# Tuning an antibody against an Escherichia coli transcriptional regulator

The target is a transcriptional regulator from Escherichia coli, or possibly one domain of it.

Target sequence: MRGEGGVPEEQYWLLIEISSIHSEKVINALRDYMVFGGRRKDVCKRYGVSQSYFSCSLKRFLYIHQVVGRLVFFYMSEKDIPYAE

The binder is an antibody Fv with a heavy chain (HC) and a light chain (LC).

Starting sequences: VH: EVQLQESGPSLVKPSQTLSLTCSVTGDSITDGQWSWIRKFPGNKLEYMGYINANGGTYYHPSLKSRISITRDTSKNQHYLQLSSVTTEDTATYYCANHVDGYWGEGTLVTVSA VL: DIVLTQSPATLSVTPGDSVSLSCRASQSVSGSLHWYQQKSHESPRLLIKYVNERASGIPSRFSGSGSGTDFTLSINSVETEDFGMYFCQQSLKRPSTFGGGTKLEIK

Modelled complex:
Amino acid sequence: MRGEGGVPEEQYWLLIEISSIHSEKVINALRDYMVFGGRRKDVCKRYGVSQSYFSCSLKRFLYIHQVVGRLVFFYMSEKDIPYAE
Amino acid sequence: EVQLQESGPSLVKPSQTLSLTCSVTGDSITDGQWSWIRKFPGNKLEYMGYINANGGTYYHPSLKSRISITRDTSKNQHYLQLSSVTTEDTATYYCANHVDGYWGEGTLVTVSA
Amino acid sequence: DIVLTQSPATLSVTPGDSVSLSCRASQSVSGSLHWYQQKSHESPRLLIKYVNERASGIPSRFSGSGSGTDFTLSINSVETEDFGMYFCQQSLKRPSTFGGGTKLEIK
Repeated sequence: MRGEGGVPEEQYWLLIEISSIHSEKVINALRDYMVFGGRRKDVCKRYGVSQSYFSCSLKRFLYIHQVVGRLVFFYMSEKDIPYAE
Repeated sequence: EVQLQESGPSLVKPSQTLSLTCSVTGDSITDGQWSWIRKFPGNKLEYMGYINANGGTYYHPSLKSRISITRDTSKNQHYLQLSSVTTEDTATYYCANHVDGYWGEGTLVTVSA
Repeated sequence: DIVLTQSPATLSVTPGDSVSLSCRASQSVSGSLHWYQQKSHESPRLLIKYVNERASGIPSRFSGSGSGTDFTLSINSVETEDFGMYFCQQSLKRPSTFGGGTKLEIK
């Protein structure tokens, strides 16, 4: 649940899929930030995204990420075994 | 501009631990994801693992029992240790920054008696 | 692990030819497919990330296409500096994996 390169890429795309984030520029910038740990200023410059717009989108992404983390308990605790790392 | 340079011994004996250093300039290793990749004779590339900005690691499952990736943020270096090496670990070892695609020059490590 | 199969293994061409290099994945990698070039005695260089996003400083004669499991790197009008090895890489599912490479050589 960390923004500096801690989110596996497959997970990133799933979180984006359920988000309201639609801007390709922001999605690419957020990908480089969340998956690979690119710096905020660098990823924003690379994709032409204002830092304020990036920050708003990041907050929304992190909220979704947090909520999904809390939901896992309801989908796995009864049937699924936490046997994967 | 980010630059990466691998260093360490070029010859390691079987059963010993291979230890390599990646020295990074032009960026902080507390930003980004820093990985080790090796290229075997015959041009086969294997992604070995990475260390994240916060120090979290991921290792290739086939190497998980023998690999350790660590760092020293004060020296801006990250390290590869691969224990119990055999001649099949002979390869050119690269460190890399994944998102920007910067690779070091690579260092050939030969494992032989 | 996701296996990436590159073909052909070797491609012999004359400078000025246009070529296509294939990378096929054993399962979908969606758009998380990247291309690298490695010339003799050099480290790998990122050419294309995410199927078609050209890396900084890469000439427009390099382009990428494809989706899912089938991907292509195209080089329009090969130059003498383009000879070397080309690798694809997927980053979608851990562990990240590389293709076996295509050697582009002078005819």

Numbering is sequential along each chain, and residues without an HC or LC label belong to the target. The site combines helical residues, including acidic E9 and E10, basic R31 and aromatic F36 and Y47, with nearby loops. Initially, the HC packs against F36 and the loops, while the LC engages E9, E10, R31 and Y47.

All structures and binding changes here come from prediction, not measurement. Each mutant is compared with the parent, the best design so far.

## HC G32T, A53S, N54G and LC S91N

What follows from enlarging three small residues and trimming an asparagine?

Prediction: The modelled interface deteriorates sharply, leaving no reliable pose. In the parent, HC G32 bonds backbone to backbone with G37, HC A53 packs against E4 and LC S91 hydrogen-bonds to E9. Larger residues may crowd these contacts.

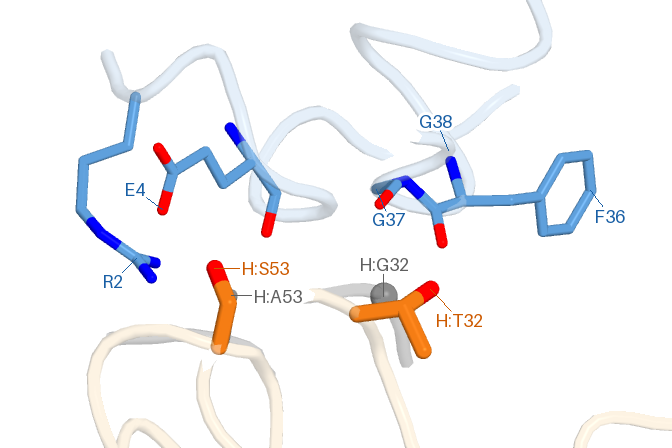
HC G32T and A53S near E4, F36 and G37 on the parent's pose, with old side chains gray, new ones orange and target residues blue. In every panel, a dashed line is a polar contact in that particular model; a bond that most other predictions lack is treated as absent in the text.

## HC D31E, A53V and LC S32N, R94Y

How does the complex respond to three larger side chains and a tyrosine replacing arginine?

Prediction: Predicted affinity is far lower, and the binder's placement is uncertain. HC D31 had rested against R39, and LC S32 had hydrogen-bonded to E9. Both replacements keep similar chemistry but reach farther, which may spoil the fit.

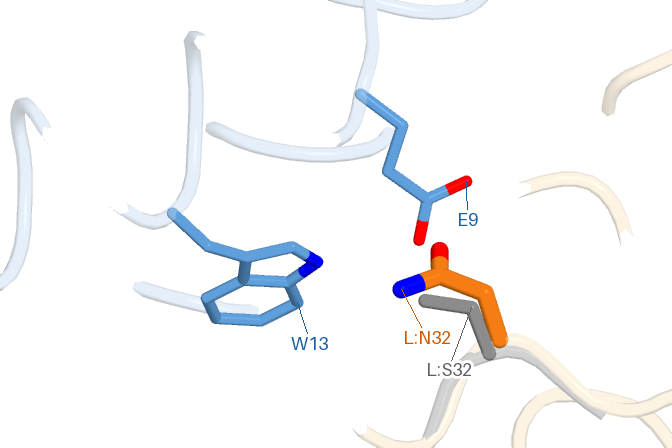
LC S32N beside E9 and W13, on the parent's pose.

## HC D31N, V99P

What happens when CDR-H1 loses a charge and CDR-H3 gains a proline?

Prediction: The pair is predicted to impair binding severely, with no dependable pose. HC D31 loses its negative charge beside R39, while proline restricts the backbone where HC V99 packed on F36. Either could be responsible.

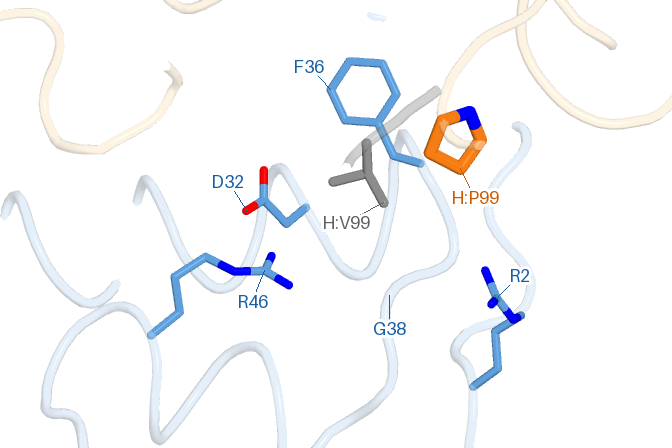
HC V99P near D32, F36 and G38.

## HC D31S, G32R, V99K and LC L92K

What does a large dose of positive charge do?

Prediction: It is predicted to destabilize the complex greatly, and no clear pose emerges. Lysines replace the hydrophobic HC V99 and LC L92, which packed against F36 and the E9/E10 pair respectively. Nearby acids evidently do not guarantee a home for basic residues.

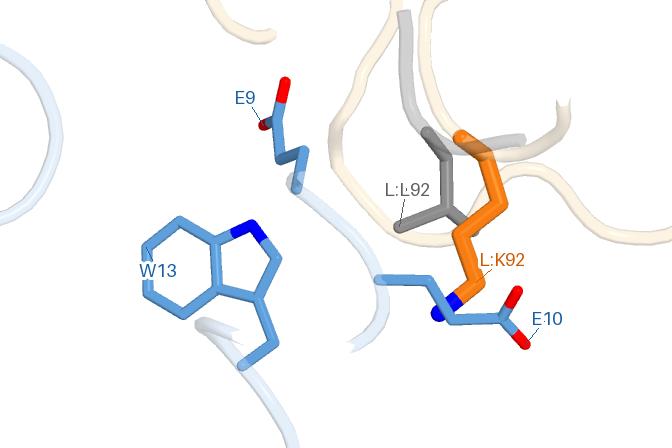
LC L92K near E9, E10 and W13, on the parent's pose.

## LC S32H, E53L, S91N, R94V

How do changes across all three light-chain loops play out?

Prediction: Predicted affinity drops steeply, without a trustworthy pose. Both serines that bonded to E9 are replaced. Leucine also cannot reproduce LC E53's salt bridge to R31 or its hydrogen bond to Y47.

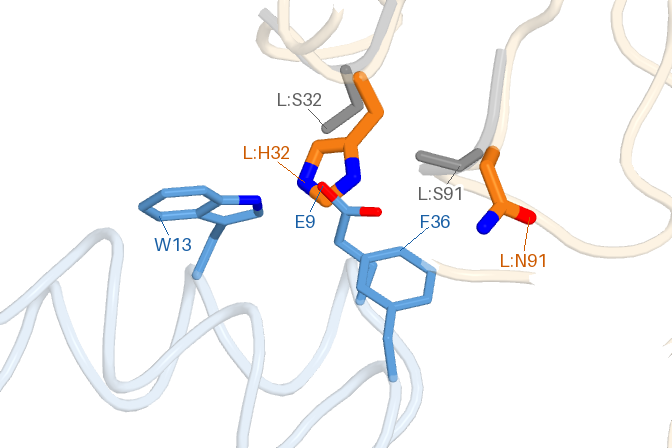
LC S32H and S91N near E9, W13 and F36, on the parent's pose.

## HC H98R and LC G31K

What comes of adding a basic residue to each chain?

Prediction: The modelled interface improves greatly, and this mutant becomes the parent. HC R98 keeps the histidine's packing on F36 and adds a hydrogen bond to V35's backbone, plausibly through its longer reach. HC V99 gains contact with G38, and LC Y50 with F36. LC K31 makes no lasting contact, but the two mutations' effects cannot be separated.

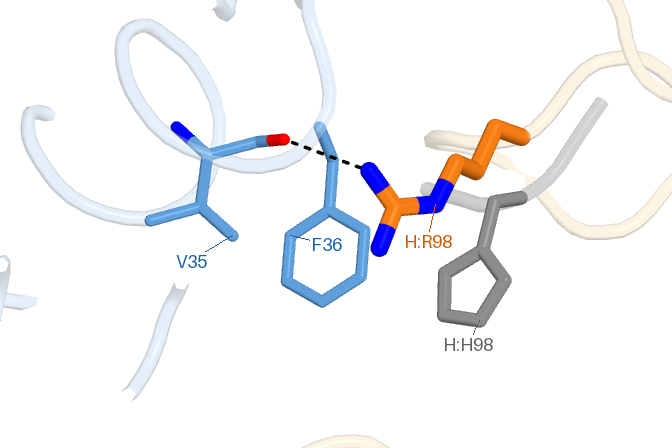
HC H98R beside V35 and F36.

## HC D31G, Q33T and LC Y50W, L92H

What if two HC side chains shrink while the LC takes on new rings?

Prediction: The set is predicted to diminish binding heavily, and the pose changes. HC G31 loses the R39 salt bridge, and HC T33 drops glutamine's contacts with G5, V35, F36 and G37. LC W50 packs on D32, F36 and R46 but loses tyrosine's bond to E9, while LC H92 leaves E9 and E10 for R31.

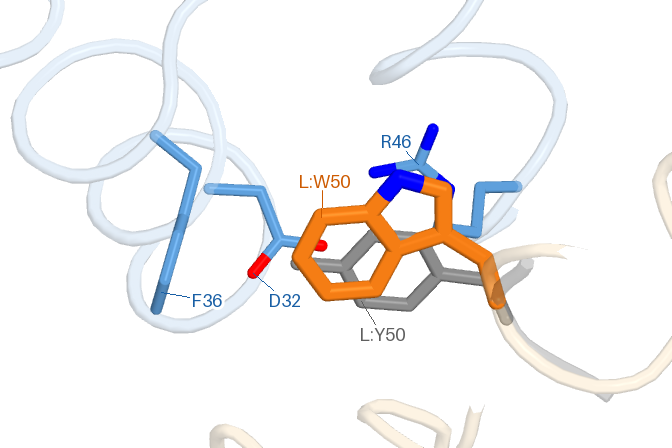
LC Y50W near D32, F36 and R46, with the parent laid onto the mutant's pose.

## HC D31T, N54Y and LC Y50T, S91A

What is the effect of adding a tyrosine to CDR-H2 while removing one from CDR-L2?

Prediction: Predicted affinity is much lower, with no settled pose. Threonine is probably too short to span E9, R31 and F36 as LC Y50 did. LC A91 also lacks a hydroxyl for E9, and HC T31 cannot salt-bridge to R39.

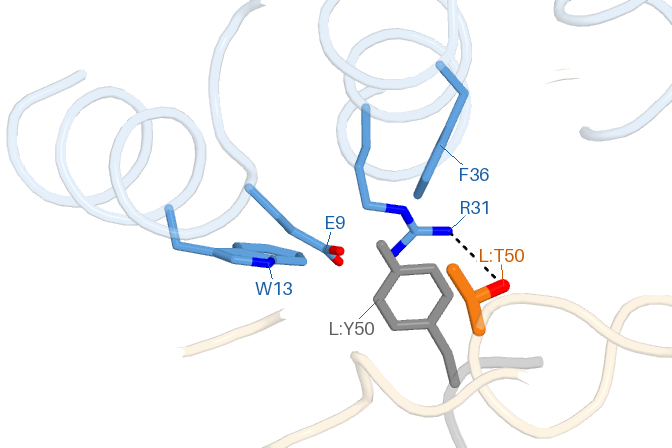
LC Y50T among E9, W13, R31 and F36.

## HC D31N, V99P and LC V51I, R94N

How does the earlier HC pair fare in this parent, alongside two LC mutations?

Prediction: The combination is predicted to stabilize the complex, and all four mutations carry forward. The pose shifts: HC N31 trades R39 for a hydrogen bond to R2, and HC P99 packs only on F36. HC R98 gains a salt bridge to E9, HC G32 bonds to F36's backbone and LC K31 packs on W13, while HC D27 loses its bridge to R39.

Neither LC I51 nor LC N94 holds a steady contact. Since the same HC pair fared badly before, its effect appears to depend on the surrounding sequence.

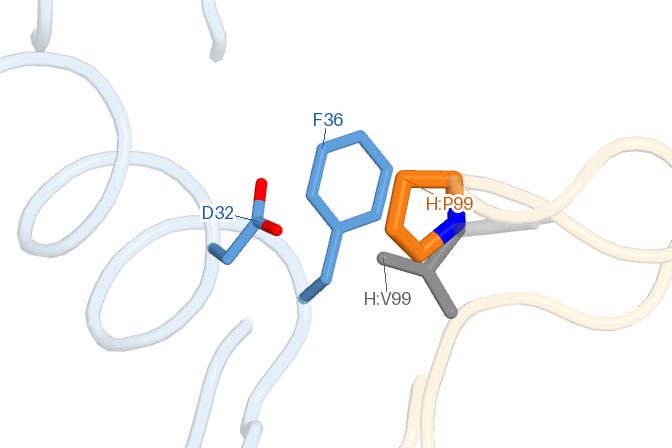
HC V99P near D32 and F36, with the parent laid onto the mutant's pose.

## HC G32A and LC S91A

What difference do two alanines make?

Prediction: They are predicted to impair binding. HC A32 keeps the backbone bond to F36, but LC A91 loses the hydrogen bond to E9, and LC S32 loses its bond to W13. Renewed HC contacts with R39 apparently fail to compensate.

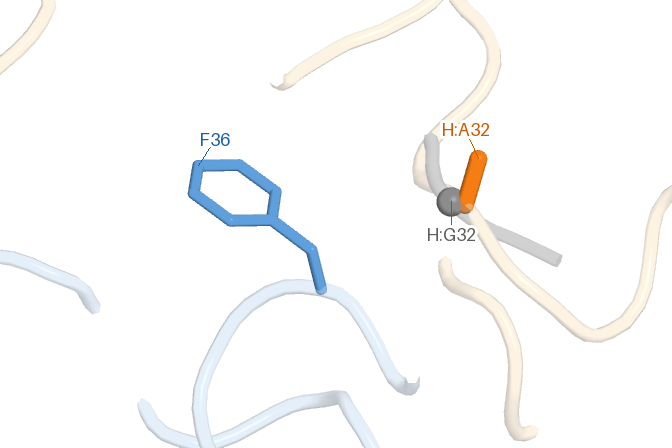
HC G32A beside F36.

## HC N52W and LC Y50S, E53D, S91N

What results from a bulkier CDR-H2, shorter CDR-L2 side chains and an amide in CDR-L3?

Prediction: The modelled interface deteriorates drastically, and no pose is convincing. Serine removes the LC Y50 ring that packed against E9, W13, R31 and F36. LC D53 keeps its charge but may fall short of R31 and Y47.

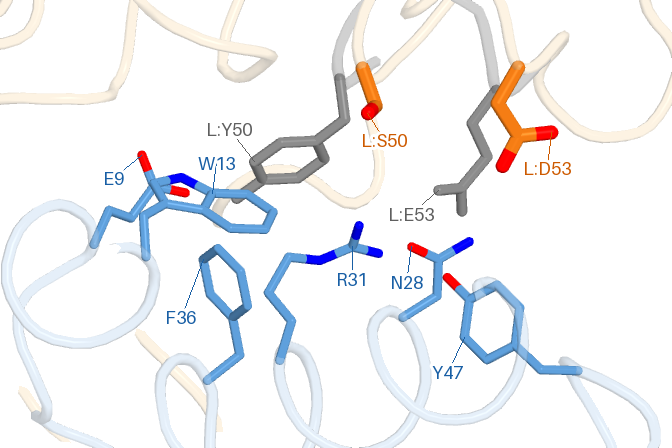
LC Y50S and E53D near E9, W13, R31, F36 and Y47, on the parent's pose.

## LC K31A, S91R

What happens when a positive charge moves from CDR-L1 to CDR-L3?

Prediction: The move is predicted to destabilize the complex severely, leaving the pose unresolved. Alanine removes most of the LC K31 side chain that lay against W13. Arginine could in principle pair with E9, but may not fit where LC S91 did.

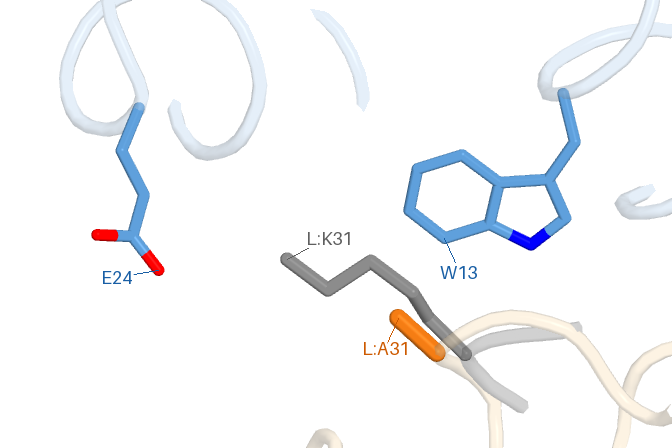
LC K31A near W13 and E24, on the parent's pose.

## HC N31D and LC S91N

How does restoring the aspartate combine with a serine-to-asparagine swap?

Prediction: Predicted affinity falls a long way, with no credible pose. HC N31 had bonded to R2, and LC S91 to E9. Earlier parents tolerated HC D31, whereas every mutant with LC S91N has fared badly. That casts suspicion on the LC mutation, though it is never tested alone.

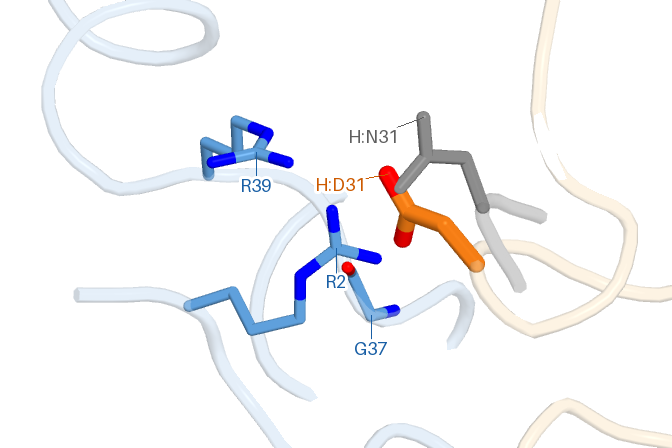
HC N31D near R2, G37 and R39, on the parent's pose.

## HC N54S, P99A

What do smaller residues in CDR-H2 and CDR-H3 bring?

Prediction: They are predicted to diminish binding substantially. HC S54 only grazes E4, while HC A99 still packs on F36 and adds a backbone bond to it. However, the pose shifts, and HC G32, HC R98 and LC K31 lose their links to F36, E9 and W13 respectively. Proline's rigidity may help hold the parent's arrangement.

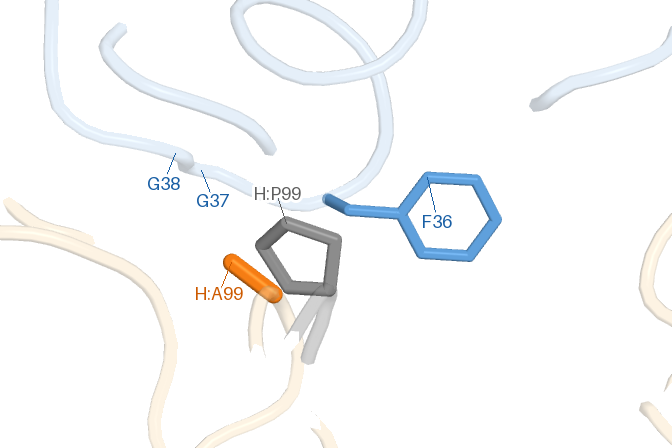
HC P99A near F36, G37 and G38, with the parent laid onto the mutant's pose.

## HC P99I and LC K31G, S32G, K93L

How do two glycines and two branched hydrophobic residues behave?

Prediction: The modelled interface deteriorates badly, and no firm pose remains. Isoleucine replaces the proline against F36, the glycines remove side chains contacting W13 and E9, and leucine cannot form LC K93's salt bridge to E10.

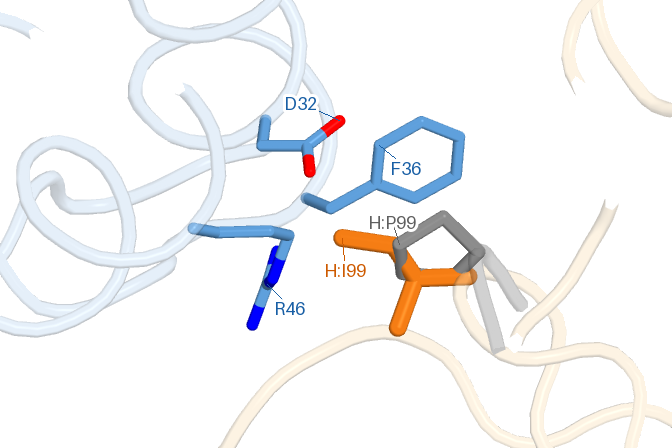
HC P99I near D32, F36 and R46, on the parent's pose.

## HC G32I, A53W, P99R and LC S32Y

What is the response to four much larger side chains?

Prediction: They are predicted to impair binding profoundly, with no assured pose. HC G32 and P99 had sat against F36, and LC S32 had bonded to E9 and W13. Crowding is a plausible cause.

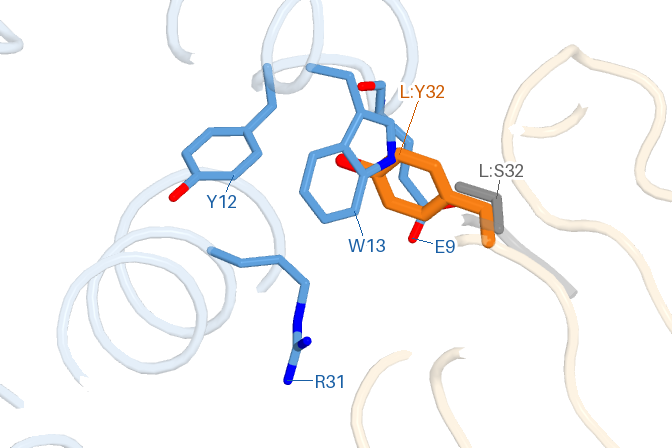
LC S32Y near E9, Y12, W13 and R31, on the parent's pose.

## LC Y50L, L92S

What changes when one leucine is introduced and another removed?

Prediction: Predicted affinity is lower. LC L50 packs on N28 and R31 but gives up tyrosine's contacts with E9, W13 and F36. LC S92 exchanges packing on E10 for a backbone bond. The salt bridges from HC R98 to E9 and LC E53 to R31 also disappear, suggesting that the changes unsettle neighboring contacts.

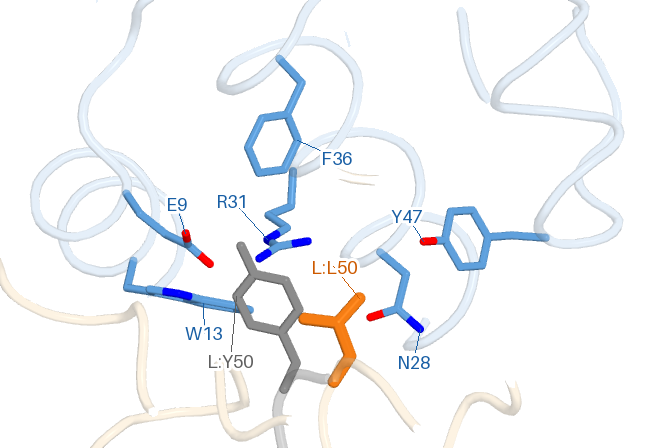
LC Y50L near E9, W13, N28, R31 and F36.

## What the target wants from a binder

The best design carries HC D31N, H98R and V99P with LC G31K, V51I and R94N. Its modelled interface is confident, and its predicted affinity is far higher than the starting antibody's.

Final sequences: VH: EVQLQESGPSLVKPSQTLSLTCSVTGDSITNGQWSWIRKFPGNKLEYMGYINANGGTYYHPSLKSRISITRDTSKNQHYLQLSSVTTEDTATYYCANRPDGYWGEGTLVTVSA VL: DIVLTQSPATLSVTPGDSVSLSCRASQSVSKSLHWYQQKSHESPRLLIKYINERASGIPSRFSGSGSGTDFTLSINSVETEDFGMYFCQQSLKNPSTFGGGTKLEIK

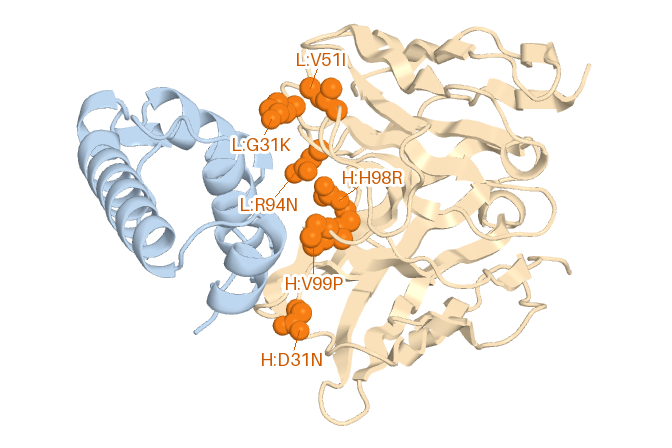
The final complex, with the target pale blue, the binder pale orange and side chains that differ from the start as orange spheres.

The predictions favor surrounding E9 with hydrogen-bond donors: small serines at LC 32 and 91, tyrosine at LC 50 and a salt-bridging arginine at HC 98. They favor close packing on F36 by HC Q33, R98 and P99 and LC Y50, with HC G32 bonding to its backbone. Around this core, LC K31 rests on W13, LC L92 and K93 meet E10, LC E53 engages R31 and Y47, and HC N31 bonds to R2.

The predictions disfavor enlarging HC G32 or either serine beside E9, replacing LC Y50, and removing the charged partners of E10 and R31. Because mutations always came in groups, these preferences are inferences, and each may depend on the rest of the binder.